Reviewing edits to a minibinder against a staphylococcal protein

The target is a Staphylococcus protein containing a pyridoxamine 5'-phosphate oxidase N-terminal domain, and the sequence used may be just one domain of it. The binder has 91 residues. All structures here, and all judgments of whether binding rises, falls or holds, are computed rather than measured.

Target sequence: MNLPKEIIELLNGQDLEDKKHLVMMLQSITAEGYPHTAMVSVGEIVAIDSDNIRIALWPDTQTAQRLVETGKGSLVIVYAKKIYYIELDLSVLPSLNNEIYCRLRFEASVKTVKEDNAKYAEIISGISIQLYDAENVVERWKVTVKELLDA

Starting binder: GEEEARRLYRELVRRAEADDNPVVKRDLKAFLEAEPESFLQAAMAFLAIAQKSKDAEFRRVAKEFYRVAMEIYRAANGRDDDDDFDFNPFQ

Backbone model:
């Protein structure tokens, strides 16, 4: 199952300022078998093609640990009045000491894509945020996205 | 602690040097030349190197080294990075 074109465009590493309010959920499984959910933004995820995503996480987080341990994750994306559930198989990408920010980067193969809509309802919005210091965050995101594209 | 991290680091170097996959040996050489600044940076490198090996124990030891390196990093810094919120909802 391939990523839809609108998700590839959302996650293309471009127009980060226009996309800065959007939050996606990255889910992993704890050692106890419970879902763990991190909120992630377009500055941390890039779609390379219809089958492959790259993700950058701070290396000292529970999400990073669980993805390393299990090699499995799920993305939940509410975008353009739809919800997408994307199951991923992940492996760690090489890192070099010349990185500006210390990040654990993953290559993720898209295993399934499920689009969902309710028959009698329409999704009108997902989670939206406003960054306190958007210029600095978007600048950091540009670096992170470039490092993901160059992996 | 640090003694455990050093032991795991030495084991990872030994396994990478002995690995049948020449890419593992090449990547080890590049890693050593890069002179990582912390156990956490070293652990991230070994996670990627070990994935290229058929040695399942190498991969397990790399994951353990990452876990120990995380503990050292957190103890030394006391807090998460600048993206850390009070309840840390974004990581």
């Amino acid at each position: 199952m391939n990523l839809p074109k609108e998700i590839i465009e959302l996650l293309n590493g471009q127009d980060l300022e226009d996309k800065k309010h959007l939050v996606m959920m990255l889910q992993s499984i704890t050692a106890e078998g419970y879902p763990h959910t991190a909120m992630v933004s377009v500055g941390e995820i890039v779609a390379i093609d219809s089958d492959n995503i790259r993700i950058a996480l701070w290396p000292d987080t529970q999400t990073a640990q669980r993805l390393v341990e299990t090699g499995k994750g799920s993305l939940v994306i509410v975008y353009a009045k739809k919800i997408y559930y994307i199951e991923l198989d992940l492996s760690v990408l090489p890192s070099l000491n010349n990185e500006i920010y210390c990040r654990l980067r993953f290559e993720a193969s898209v295993k399934t894509v499920k689009e969902d809509n309710a028959k009698y309802a329409e999704i009108i919005s997902g989670i939206s945020i406003q960054l306190y210091d958007a210029e600095n965050v978007v600048e950091r995101w540009k670096v992170t996205v470039k490092e993901l594209l160059d992996a | 602690g640090e003694e455990e991290a050093r032991r795991l680091y030495r084991e990872l170097v030994r396994r990478a040097e002995a690995d049948d996959n020449p890419v593992v040996k090449r990547d080890l050489k590049a890693f050593l030349e890069a002179e990582p600044e912390s156990f956490l940076q070293a652990a991230m490198a070994f996670l990627a190197i070990a994935q290229k090996s058929k040695d399942a124990e190498f991969r397990r030891v790399a994951k353990e080294f990452y876990r120990v390196a995380m503990e050292i990093y957190r103890a030394a810094n006391g807090r998460d990075d600048d993206d850390d919120f009070d309840f840390n909802p974004f990581q």

The site spans the target's loop around P59 and D60, the helix bearing Q65 and V68, and a largely nonpolar patch including V92, P94 and L104. The binder meets it with its third and fourth helices and the tip of its tail loop. Each step edits the best design so far and is compared with it.

Step 1 is R74E+D80L. Binder R74 hydrogen-bonds to the backbone of target D60, while binder D80 has no lasting contact. Carrying these edits, the binder is predicted to attach about as firmly, and they are not kept. E74 loses the bond and L80 only grazes the target. The pose shifts and binder Y73 hydrogen-bonds to target D60, which may compensate.

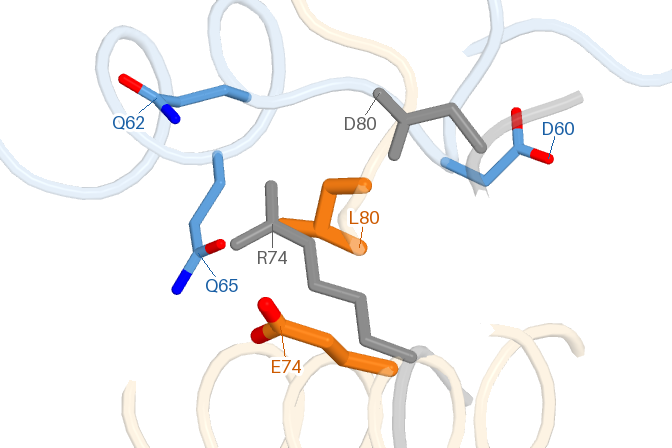
R74E+D80L near target D60, Q62 and Q65, with old side chains gray, new ones orange and target residues blue. Here and below, any dashes link polar atoms that lie close in one sampled model; a bond that most other predictions lack is treated as absent in the text.

Step 2 is D81E, at a tail residue that brushes target D60. Given this edit, the model expects essentially unaltered binding, so D81 stays. The longer acid brushes target Q62 instead, apparently trading one marginal contact for another.

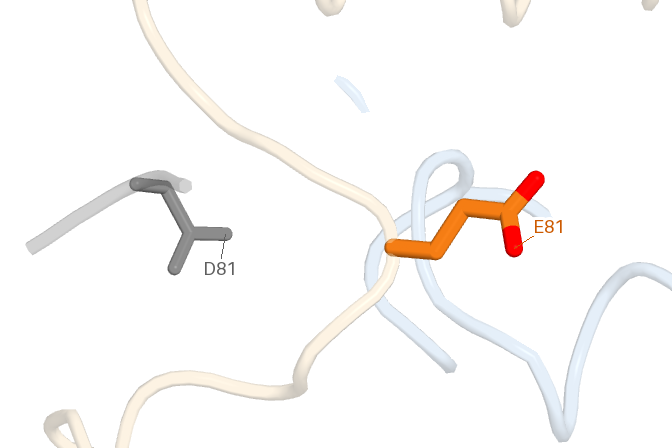
D81E, with no target residue near enough to be drawn.

Step 3 is L40E+Y66E. Binder L40 rests on target P59, while binder Y66 hydrogen-bonds to that proline's backbone and lies against target Q65, V68 and L104. The predicted result is a loss in binding, and the pair is dropped. No reliable pose emerges. Burying acids against nonpolar surface is probably costly, though either edit could be responsible.

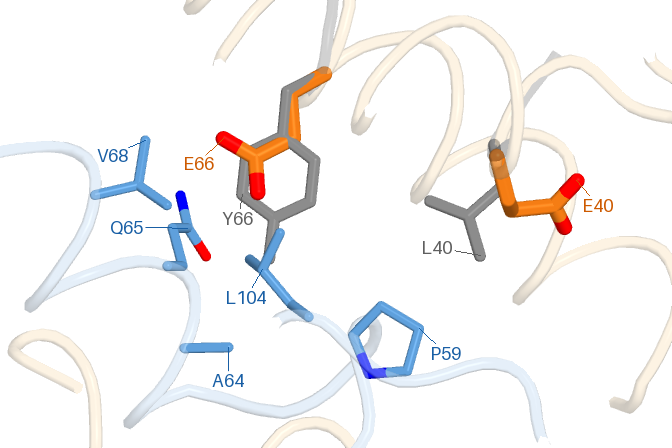
L40E+Y66E with target P59, Q65, V68 and L104.

Step 4 is D83W, at a tail position with no stable contact. This variant's computed affinity roughly matches the best design so far, and it is set aside. Binder F87 gains contact with target M39 and I129, but the tryptophan only skims target T61, seemingly finding no pocket.

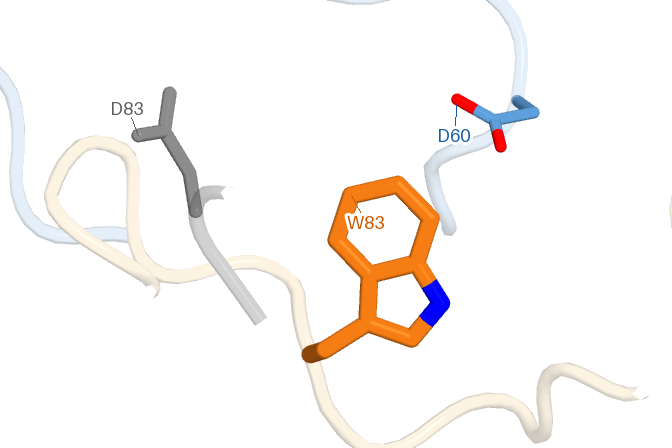
D83W beside target D60.

Step 5 is M44T+D80Y. Binder M44 lies against target P59, C102, R103 and L104, while D80 has no regular partner. Should the binder carry both edits, its predicted affinity falls, so neither is kept. The model cannot place it with confidence. A short, polar threonine plausibly fails to fill methionine's space, although D80Y may contribute.

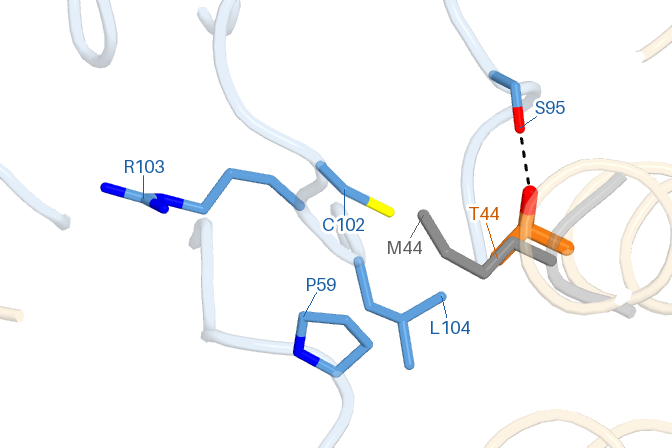
M44T with target P59, C102, R103 and L104.

Step 6 is R67K+P89L. Binder R67 grazes target Q65, and binder P89 makes no steady contact. Carrying this pair, the binder is expected to hold on about equally well, and the starting design stands. K67 behaves like the arginine, and L89 only brushes target M39, V40, E44 and W141, probably too lightly to matter.

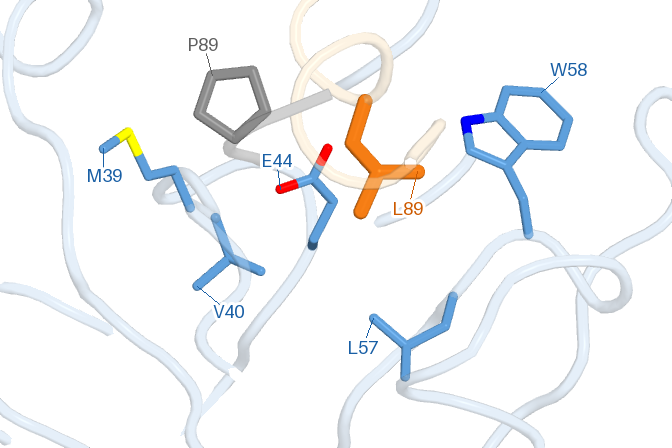
P89L near target M39, V40, E44 and W58.

Step 7 is F31L+P89R. Neither old residue, in the binder's second helix and tail respectively, consistently touches the target. Given these edits, the model expects improved binding, and both are carried forward. R89 lies against target W58 and forms a salt bridge with target D60, and the pose shifts, bringing more of the tail into contact. Arginine suits an aromatic ring beside an acid, making it the likelier cause, but an indirect effect of L31 cannot be excluded.

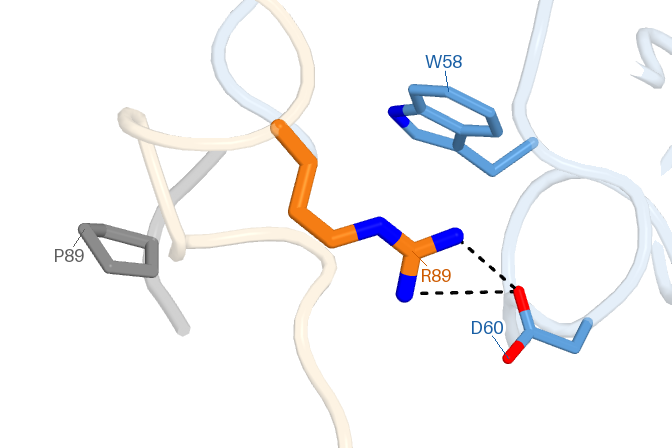
P89R with target W58 and D60.

Step 8 is R74M+R89V. Both binder arginines engage target D60, and R89 also touches target W58. Predicted binding shows a loss relative to the best design so far, and the arginines stay. The pose becomes uncertain. Since R74 was replaced without evident cost in step 1, losing R89, or both charges together, is the more plausible explanation.

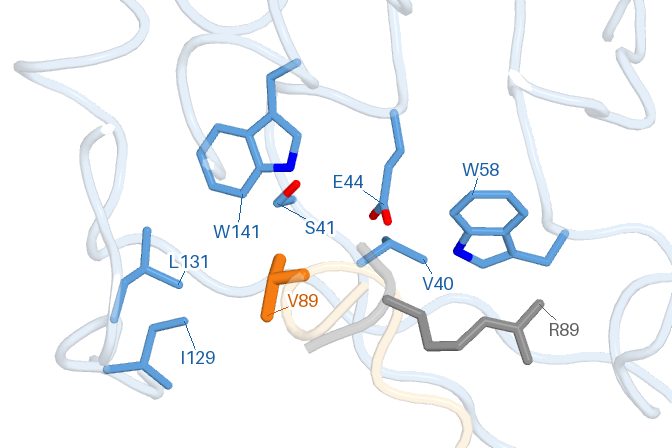
R89V with target V40, E44, W58 and W141.

Step 9 is F85D, at a tail residue now resting on target M39. The variant's modelled affinity increases, and it becomes the best design so far. D85 has no steady contact, and binder D84 and F87 lose contacts with target M39 and V23 respectively. The contacts do not explain this gain.

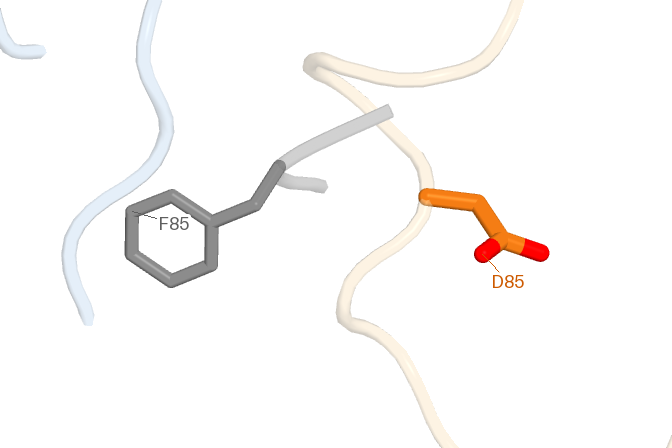
F85D, with no target residue within drawing range.

Step 10 is D86Q+F90P. Binder D86 lightly touches target A38, M39 and T61, while binder F90 now sits against target V137 and W141. With both edits, affinity is predicted to rise, and they are kept. Q86 nestles against target V40 and L57 and hydrogen-bonds to target T61 and the W58 backbone, while P90 has no lasting contact. A longer, neutral amide probably fits this partly nonpolar spot better than an acid, though proline may also help by stiffening the tail.

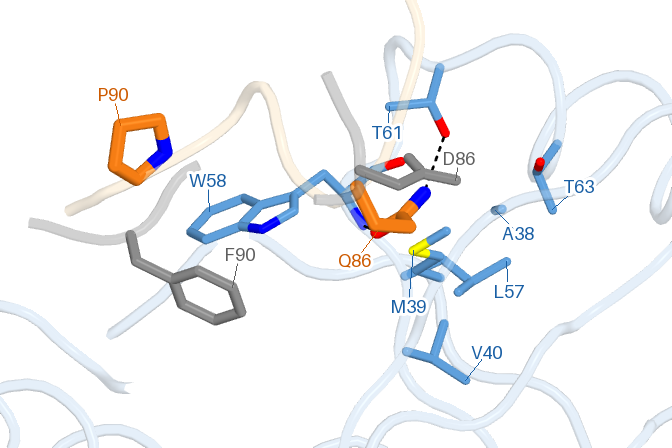
D86Q+F90P with target V40, L57, W58 and T61.

Step 11 is Y66N+R79G. Binder Y66 now bonds to the backbones of target P59 and Q65 and covers target A64, Q65, V68 and L104, while binder R79 forms a salt bridge with target D60. Carrying these edits, the binder is predicted to attach far less firmly, and they are discarded. N66 makes only a hydrogen bond to target Q65, G79 loses the bridge, and binder L40 and Q51 also lose contacts. The missing ring and missing charge may both matter.

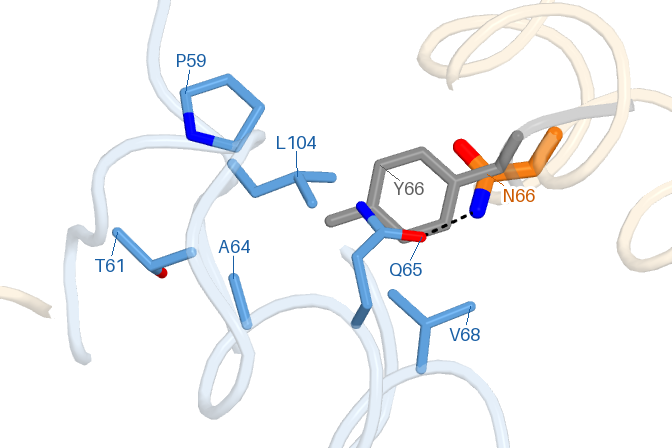
Y66N with target P59, Q65, V68 and L104.

Step 12 is D84E. Binder D84 touches target Q62 and hydrogen-bonds to its side chain and backbone. Given this edit, the model expects much the same binding, so D84 remains. E84 merely grazes target H36 and Q62, suggesting those bonds are dispensable, or offset as binder Q86 gains contact with target W58.

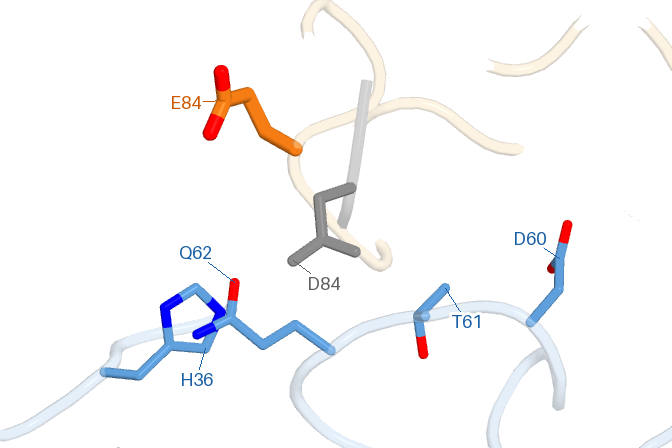
D84E near target H36, T61 and Q62.

Step 13 is D84Y+Q91Y, replacing that same partner of target Q62 and the binder's terminal residue, which brushes target R140. The computed result is near parity in binding, and neither edit is adopted. Y84 loses its contacts, while Y91 lies against target V137 and R140 and hydrogen-bonds to R140 through its backbone. The changes may cancel, or both positions may matter little.

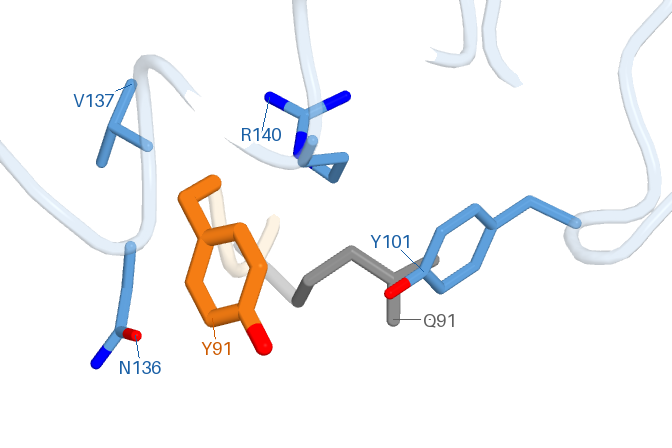
Q91Y with target V137 and R140.

Step 14 is Y66F, removing the hydroxyl from the binder ring that covers target V68 and L104. The variant's predicted affinity is about level, and tyrosine is retained. F66 loses the hydrogen bonds to the target backbone but sits against target P59, V68 and L104. This suggests that the ring matters more than the hydroxyl.

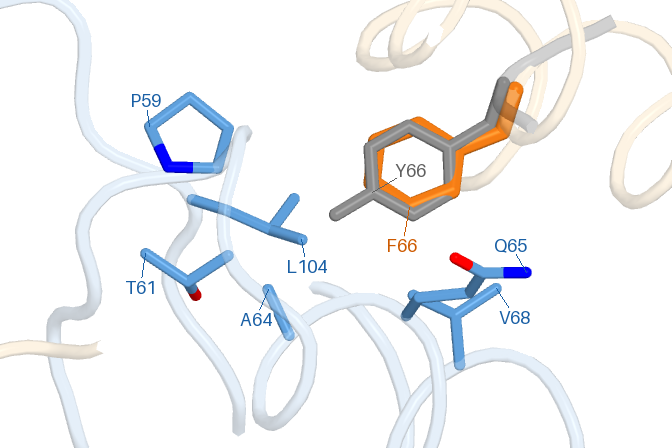
Y66F with target P59, V68 and L104.

Step 15 is M44F+Y66R. Binder M44 contacts target P59, C102 and L104, and binder Y66 shares P59 and L104 with it. Should the binder carry both edits, its affinity is expected to fall steeply, so they are dropped. No dependable pose is found. Phenylalanine may be too rigid and arginine too polar for this patch, but their effects cannot be separated.

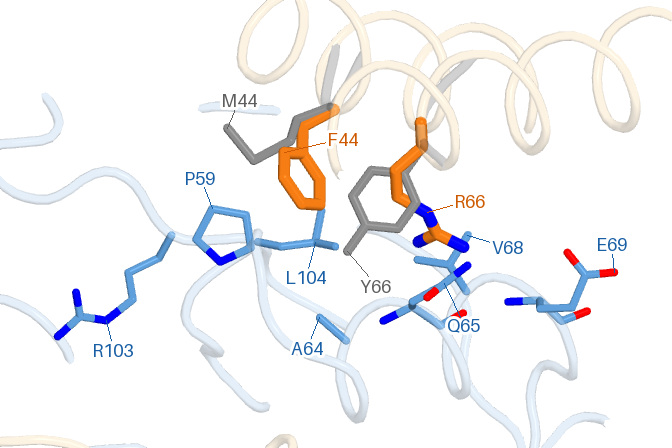
M44F+Y66R with target P59, V68, R103 and L104.

Step 16 is Q41V+Y66S. Binder Q41 only skims target C102, while Y66 spans target P59, V68 and L104. With these edits, the binder is predicted to attach much less firmly, and both are rejected. Its placement is again uncertain. Serine probably leaves the ring's space empty, though valine, a poor helix former, could add to the loss.

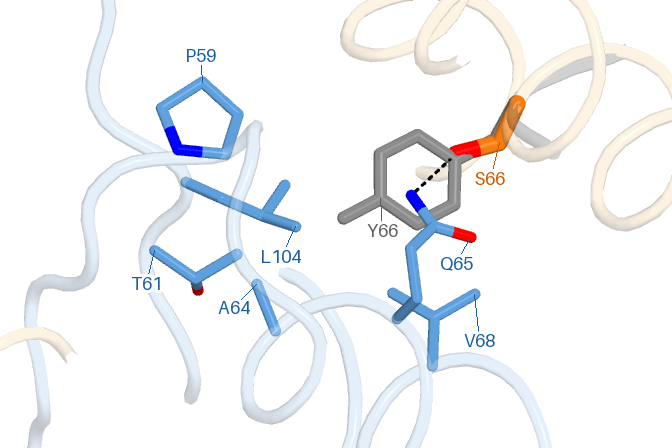
Y66S with target P59, Q65, V68 and L104.

Step 17 is M70R, at a fourth-helix residue lying against target D60 and Q65. Given this edit, the model expects improved binding, and it is kept. R70 preserves that packing and adds hydrogen bonds to target Q65 and the D60 backbone, while binder R74 gains a salt bridge with D60. Arginine likely supplies methionine's reach plus a polar tip, outweighing the contacts that binder Y66 and R89 give up.

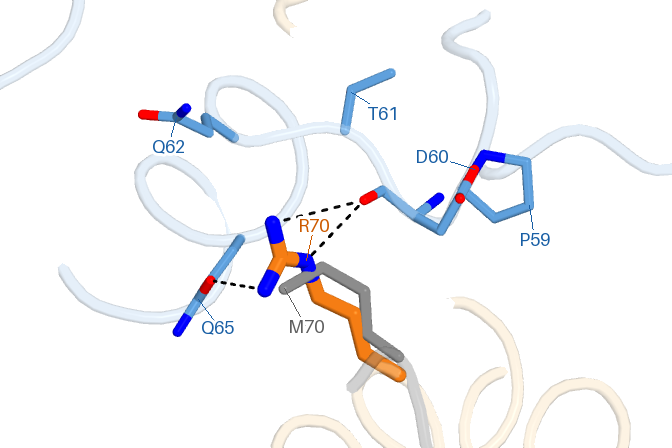
M70R with target D60 and Q65.

The best design overall carries F31L+M70R+F85D+D86Q+P89R+F90P. It is predicted to bind far better than the start, with a confidently modelled interface. In this model binder D85 does reach the target, hydrogen-bonding to H36 and T63, and binder P90 rests on target W58.

Final binder: GEEEARRLYRELVRRAEADDNPVVKRDLKALLEAEPESFLQAAMAFLAIAQKSKDAEFRRVAKEFYRVAREIYRAANGRDDDDDDQFNRPQ

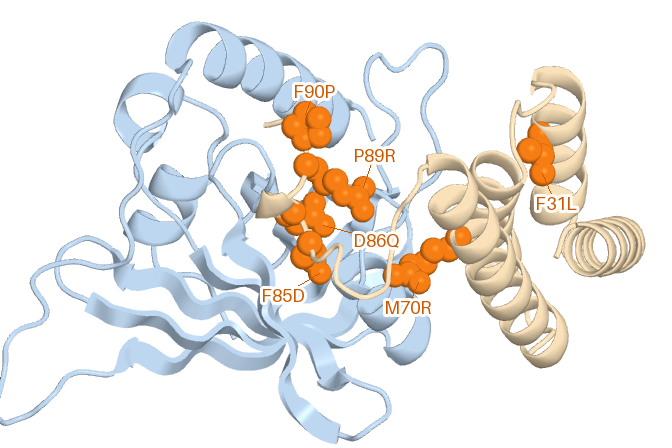
The whole final complex, with the target pale blue, the binder pale orange and side chains that differ from the start as orange spheres.

For this target, the predictions favor nonpolar cover over its P59, V68 and L104: an aromatic ring at binder position 66, tyrosine or phenylalanine, alongside L40 and M44. Binder L47, A48 and Q51 extend the interface toward target V92 and P94, but were never varied. Around target D60 the predictions favor arginines, most clearly at binder position 70 and probably at 89, with R74 and R79 in support. In the tail they favor aspartate over phenylalanine at 85, and glutamine at 86 together with proline at 90.

They argue against small or charged residues at binder position 66, replacing M44 and stripping arginines from around target D60, although all that evidence comes from paired edits. The substitutions tried at binder positions 67, 80, 81, 83, 84 and 91 bring no predicted gain.